User: I have a nanobody designed against a bacterial anti-sigma factor antagonist.

Target: MFEMKFAAEGGGLVAELSGRLDARSAPDFERDALAAADGLEGERGMLLDLSGLEYISSAGLRSILLLARRLSGSSGRVVLCGMAGVVKEVFDISGFDSFLPVASGRDEGLSLLSGRGA

Starting nanobody: DVQLVESGGGLVQAGGSLRLSCAASGFTFSDNAMFWGRQAPGKGREWVSGIYVLGNGTAYASSVKGRFTISRDNAKNTLYLQMNNLKPEDTALYYCAKHKGGPGEPGLYWGQGTQVTVSS

Predicted structure:
Amino acid sequence: MFEMKFAAEGGGLVAELSGRLDARSAPDFERDALAAADGLEGERGMLLDLSGLEYISSAGLRSILLLARRLSGSSGRVVLCGMAGVVKEVFDISGFDSFLPVASGRDEGLSLLSGRGA
Amino acid sequence: DVQLVESGGGLVQAGGSLRLSCAASGFTFSDNAMFWGRQAPGKGREWVSGIYVLGNGTAYASSVKGRFTISRDNAKNTLYLQMNNLKPEDTALYYCAKHKGGPGEPGLYWGQGTQVTVSS
Repeated sequence: MFEMKFAAEGGGLVAELSGRLDARSAPDFERDALAAADGLEGERGMLLDLSGLEYISSAGLRSILLLARRLSGSSGRVVLCGMAGVVKEVFDISGFDSFLPVASGRDEGLSLLSGRGA
Repeated sequence: DVQLVESGGGLVQAGGSLRLSCAASGFTFSDNAMFWGRQAPGKGREWVSGIYVLGNGTAYASSVKGRFTISRDNAKNTLYLQMNNLKPEDTALYYCAKHKGGPGEPGLYWGQGTQVTVSS
């Protein structure tokens, strides 16, 4: 129903989300995402690829902000990409791009994590 | 007390395979994300692989993807790393780790490590 897969790419960590990120799945997302963030040693943070996400609720949005807060405390960051359909509408209405960088795709997202590829 | 005890390391020729185990105790194993890391001589510790609570959430460093498989047996409180097609650059002390997991408790709890040496 909700799934998350991680891969290390270009010195950052990519999290691929799929299914529904809502009040029921948000605790599972938080647990695993915070674990992934803490597992990264000092690097460029996380790219959340939301292309497989079918739905997000306010609880889901709060969970992403919690992750961003955790990473900013260690000089990391969260970049988002891949929002489509109703998920994109929720992010647009929420003004989420005022809070976190949004990339056009995975390559741009990874570049934003590293600064300018370095 | 949290204890993580790695085993299964050894000397192996390039192209060979090893399976590492990490016996865990002192916490609810199934509620915790688990990781493998490694430290080659003269280098810092490197994240290798992670497995998350949902069981489908696995991740690999690009240098090991396709060759290493992380898995867990929640009934046995044991984490595994199957390492295939080993290369000399895989030579390192391999550690398992547990996410601390408490509110406001970032970071990992590391084991003592098991040595893997890959000869050419």

How does it sit?

Reply: It lies mainly along a target helix. Numbering sequentially along each chain, F35 in CDR1 rests on target A35 and G39. In CDR2, Y52, V53 and L54 cover target D28, R31, D32 and A36, plus strand residues F2 and F6. CDR3 gathers around target D38 and reaches R70, while framework W110 touches target E41. All structures and binding effects here are computed predictions, not measurements.

User: What does G107K do in CDR3?

Reply: Computed binding goes down sharply. The glycine backbone hydrogen-bonds to target D38, but the lysine variant cannot be placed reliably. Although its charge complements aspartate, the loop may need glycine's small size or flexibility.

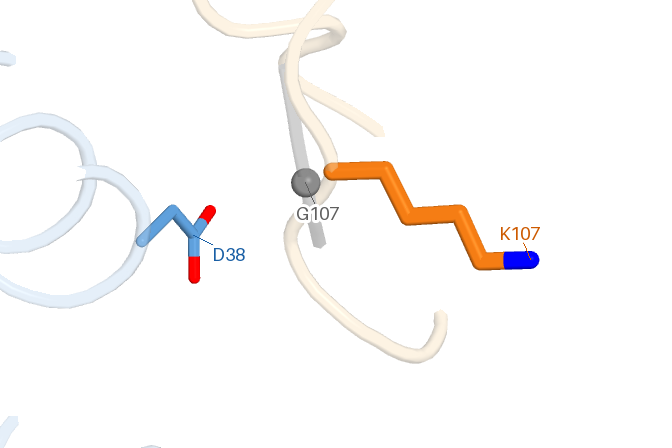
G107K overlaid on the earlier pose near target D38, with the old side chain gray, the new one orange and target residues blue. Dashes in these pictures mark polar contacts in a single prediction; the text follows the consensus of the predictions, so the two can differ.

User: And F35D in CDR1?

Reply: It is predicted to impair binding severely. The ring covers target A35 and G39, and with aspartate no dependable pose emerges. Those small residues probably leave a flat patch that suits a broad hydrophobic group.

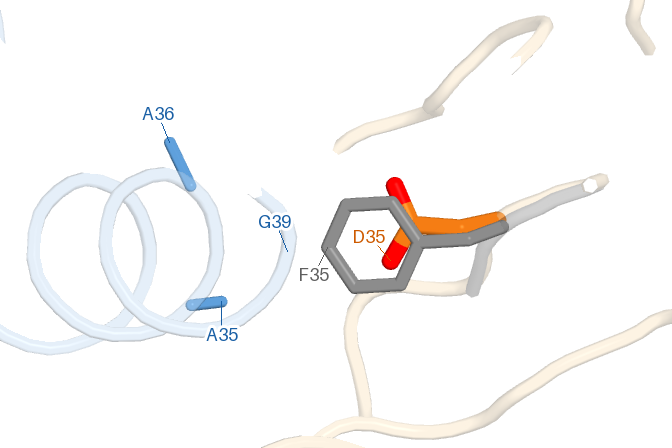
F35D overlaid on the earlier pose, with target A35, A36 and G39.

User: How about V53N in CDR2?

Reply: This mutation is computed to be strongly unfavorable. Valine leans on target R31 while its backbone hydrogen-bonds to D32. Asparagine leaves the placement uncertain, perhaps because an amide replaces that nonpolar packing poorly.

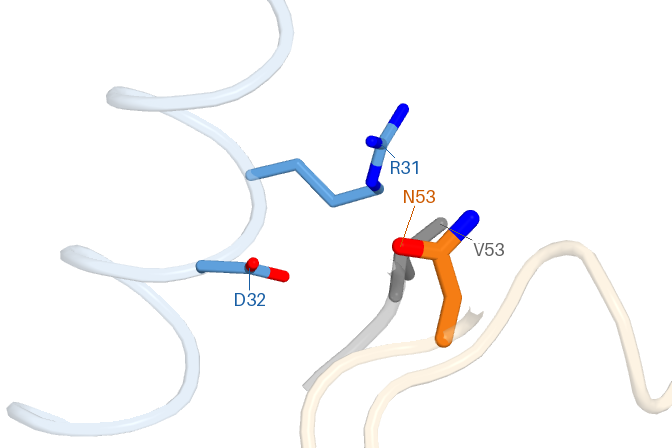
V53N overlaid on the earlier pose, with target R31 and D32.

User: What about V53E?

Reply: Computed binding again falls steeply, with no trustworthy pose to replace valine's contacts. Glutamate could in principle pair with target R31, but it may also be repelled by neighboring D32.

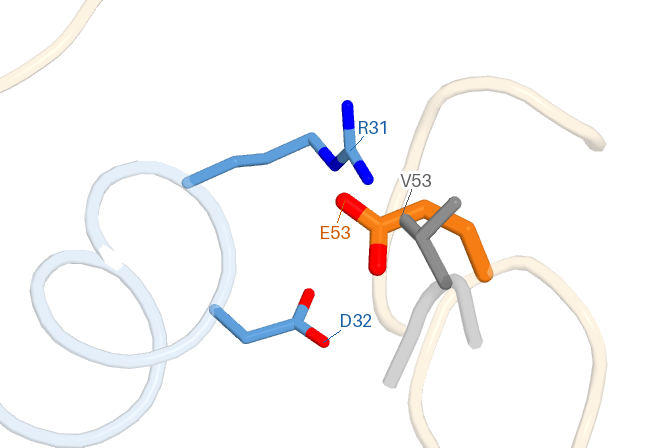
V53E overlaid on the earlier pose, with target R31 and D32.

User: What happens with L108T in CDR3?

Reply: It is predicted to impair binding greatly. Leucine lies against target D38 and G39, whereas the threonine variant has no clear docking position. The shorter, more polar side chain may cover that surface poorly.

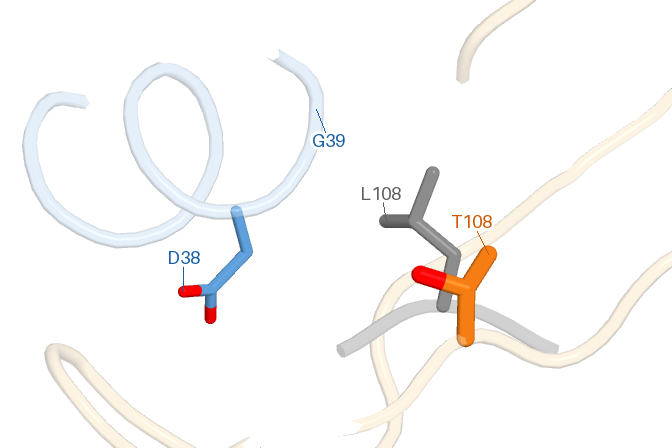
L108T overlaid on the earlier pose, with target D38 and G39.

User: And P106R, in the same loop?

Reply: This step is predicted to improve binding, so the variant becomes the parent sequence for further mutations. Proline simply touches target R70. Arginine keeps that contact and hydrogen-bonds to the R70 backbone. The new bond may outweigh both the nearby like charges and the loss of the contacts that binder G107 and L108 make with target D38.

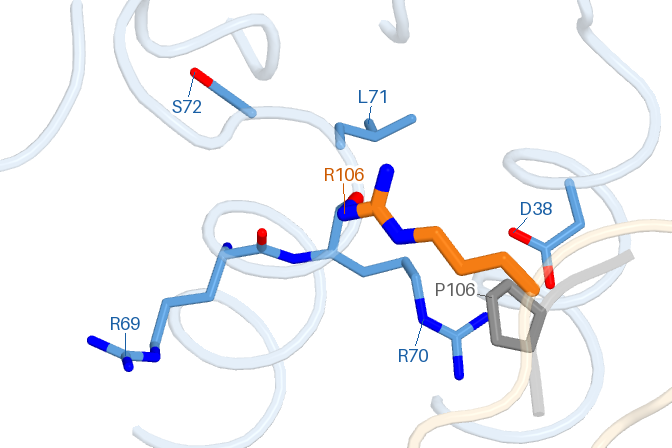
P106R with target D38, R69, R70, L71 and S72.

User: What does R106Y do from there?

Reply: Computed binding drops far below that of the parent sequence, so R106 stays. Arginine's bond to the target R70 backbone gives way to an uncertain pose. A bulky ring may not fit where proline and arginine both do.

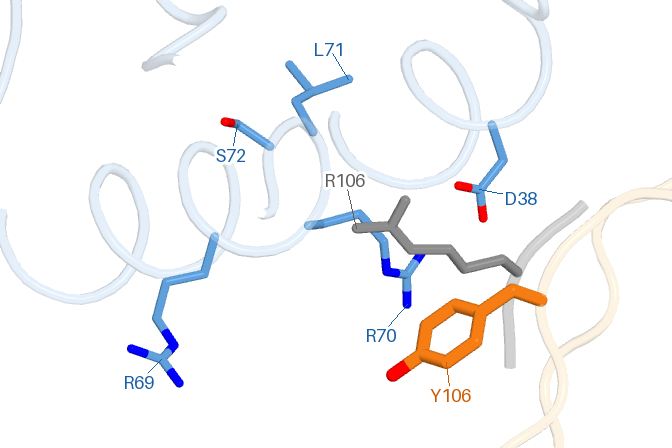
R106Y overlaid on the earlier pose, with target D38 and R69 through S72.

User: How does Y52N fare in CDR2?

Reply: It is computed to be highly unfavorable. Tyrosine spans target F6 on the strand and D32 and A36 on the helix. Asparagine yields no reliable pose and is probably too small to bridge them.

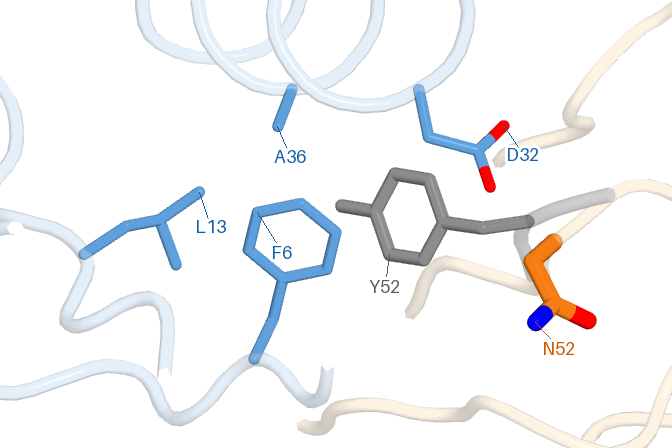
Y52N overlaid on the earlier pose, with target F6, L13, D32 and A36.

User: And Y52A?

Reply: Computed binding plunges here too, and the placement is unresolved. A small nonpolar residue fails like a small polar one, suggesting that the ring's broad contact with target F6 and the helix is what matters.

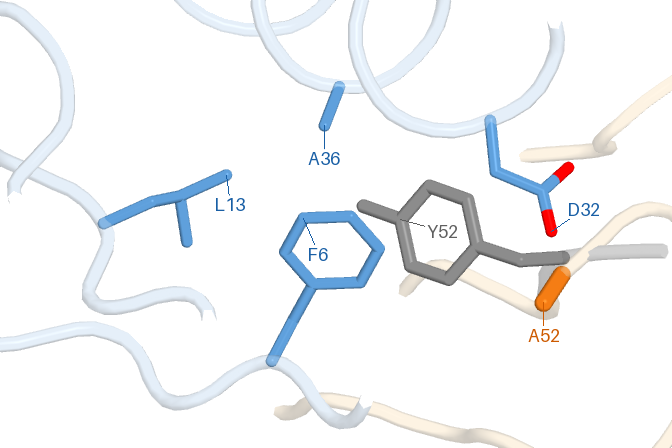
Y52A overlaid on the earlier pose, with target F6, L13, D32 and A36.

User: What about G55N, also in CDR2?

Reply: Computed binding goes up greatly, and the parent sequence now carries N55 and R106. Glycine has no consistent target contact, whereas asparagine meets E3 on the target strand. Binder Y52 also gains target A35, and binder G107 regains its bond to target D38, so the benefit may partly reflect better seating overall.

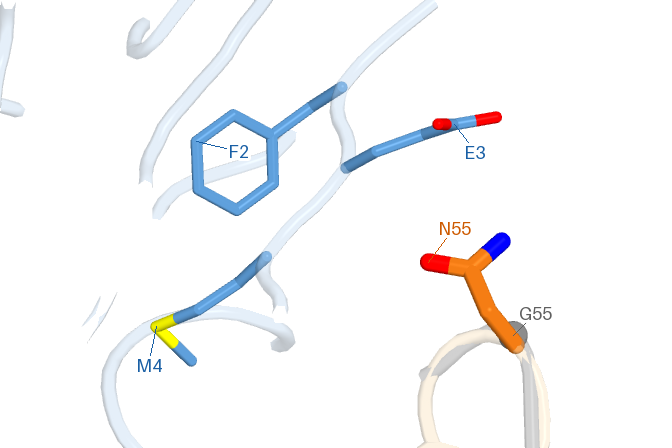
G55N with target F2, E3 and M4.

User: What does Y52N do on this parent sequence?

Reply: It is still predicted to impair binding severely. Tyrosine here touches target F6, D32, A35 and A36, and asparagine again gives no convincing pose. Binder N55 apparently cannot compensate for the missing ring.

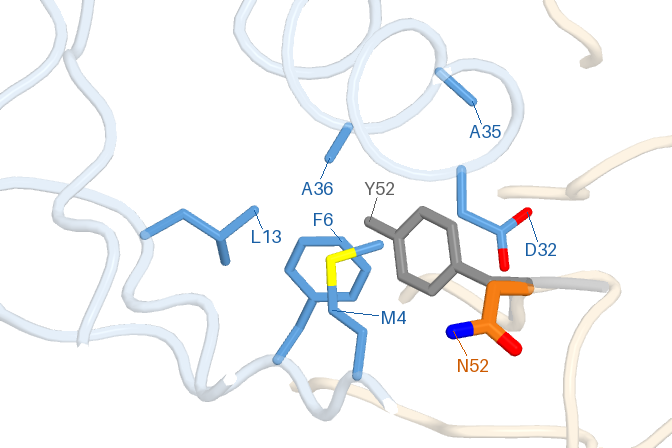
Y52N overlaid on the earlier pose, with target M4, F6, L13, D32, A35 and A36.

User: And A59G, further along CDR2?

Reply: Computed binding is essentially unchanged, and the parent sequence keeps A59. Alanine rests on target F6, which glycine only grazes. Target D38 gains contact with binder R106 and loses its bond to binder G107. Either the methyl contributes little or these changes offset each other.

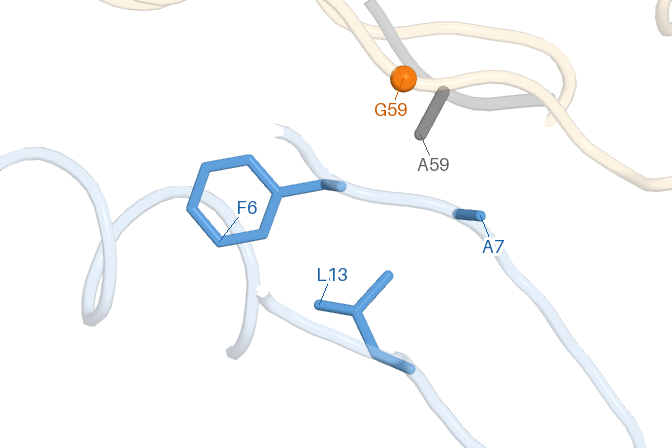
A59G with target F6, A7 and L13.

User: What does H99E do in CDR3?

Reply: This mutation is computed to be very unfavorable. Histidine sits against target L34, A35 and D38 and hydrogen-bonds to D38. The glutamate variant cannot be positioned with confidence, plausibly because a bonding partner becomes a repelling negative charge.

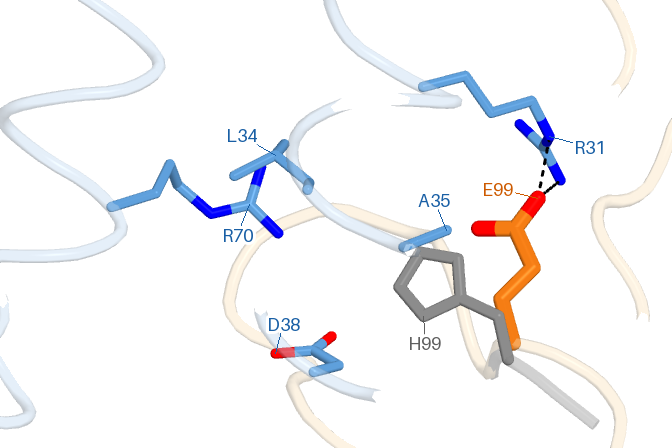
H99E with target R31, L34, A35, D38 and R70.

User: How about L108H?

Reply: Computed binding goes down by a wide margin. Leucine touches target D38 and G39, but histidine keeps only D38, and binder F35 also loses target G39. The polar ring seems to fit this patch poorly.

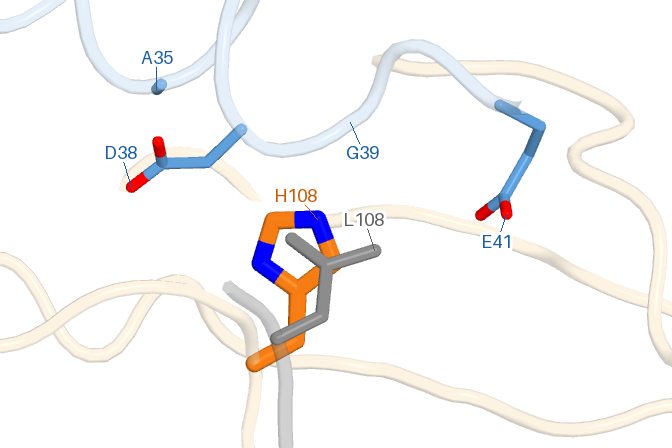
L108H with target A35, D38, G39 and E41.

User: And L108N?

Reply: It is predicted to impair binding, though less than histidine does. Asparagine only brushes target D38, G39 and E41. Binder W110 picks up target E41, while binder H99 loses target L34. Leucine's nonpolar bulk appears useful, but the contacts do not clearly explain why asparagine costs less.

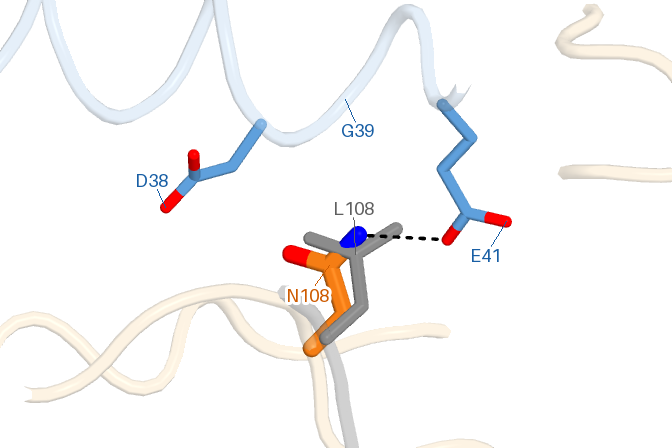
L108N with target D38, G39 and E41.

User: What happens with F35S?

Reply: This step is computed to be strongly unfavorable. Unlike the ring on target A35 and G39, serine holds no lasting contact, and the nanobody shifts. Binder L54 loses target E3, H99 loses its packing against target D38, and R106 loses its bond to target R70. The ring probably helps seat the other loops.

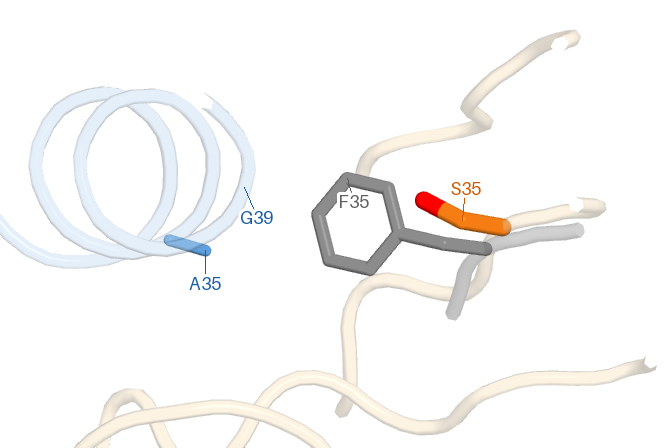
F35S with target A35 and G39.

User: Which design comes out best overall?

Reply: The one carrying G55N and P106R. Its computed binding is far above that of the start, and its interface is predicted with moderate confidence.

Final nanobody: DVQLVESGGGLVQAGGSLRLSCAASGFTFSDNAMFWGRQAPGKGREWVSGIYVLNNGTAYASSVKGRFTISRDNAKNTLYLQMNNLKPEDTALYYCAKHKGGPGERGLYWGQGTQVTVSS

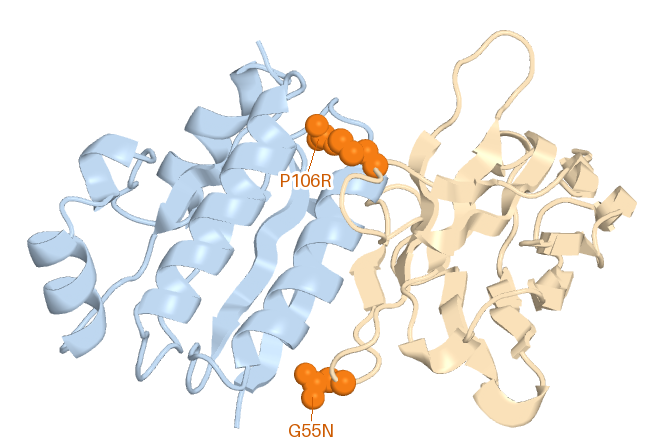
The final complex, with the target pale blue, the binder pale orange and the G55N and P106R side chains as orange spheres.

User: What does this target want from a binder?

Reply: The predictions favor hydrophobic cover for its helix: aromatic F35 over target A35 and G39, aromatic Y52 bridging the helix and target F6, V53 against target R31, and L108 against target D38 and G39. They also favor hydrogen bonds to target D38, from H99 and the backbone of G107.

At the edges, they prefer asparagine at binder position 55, meeting target E3, and arginine at 106, reaching the backbone of target R70. Framework R45 forms a salt bridge with target E41 and framework W47 touches target A8, though no step tests either. Binder position 59 tolerates alanine or glycine.

On the binder, the predictions argue against small residues at 35 or 52, polar replacements at 53 or 108, acidic residues at 35, 53 or 99 beside this already acidic helix, tyrosine at 106 and lysine at 107.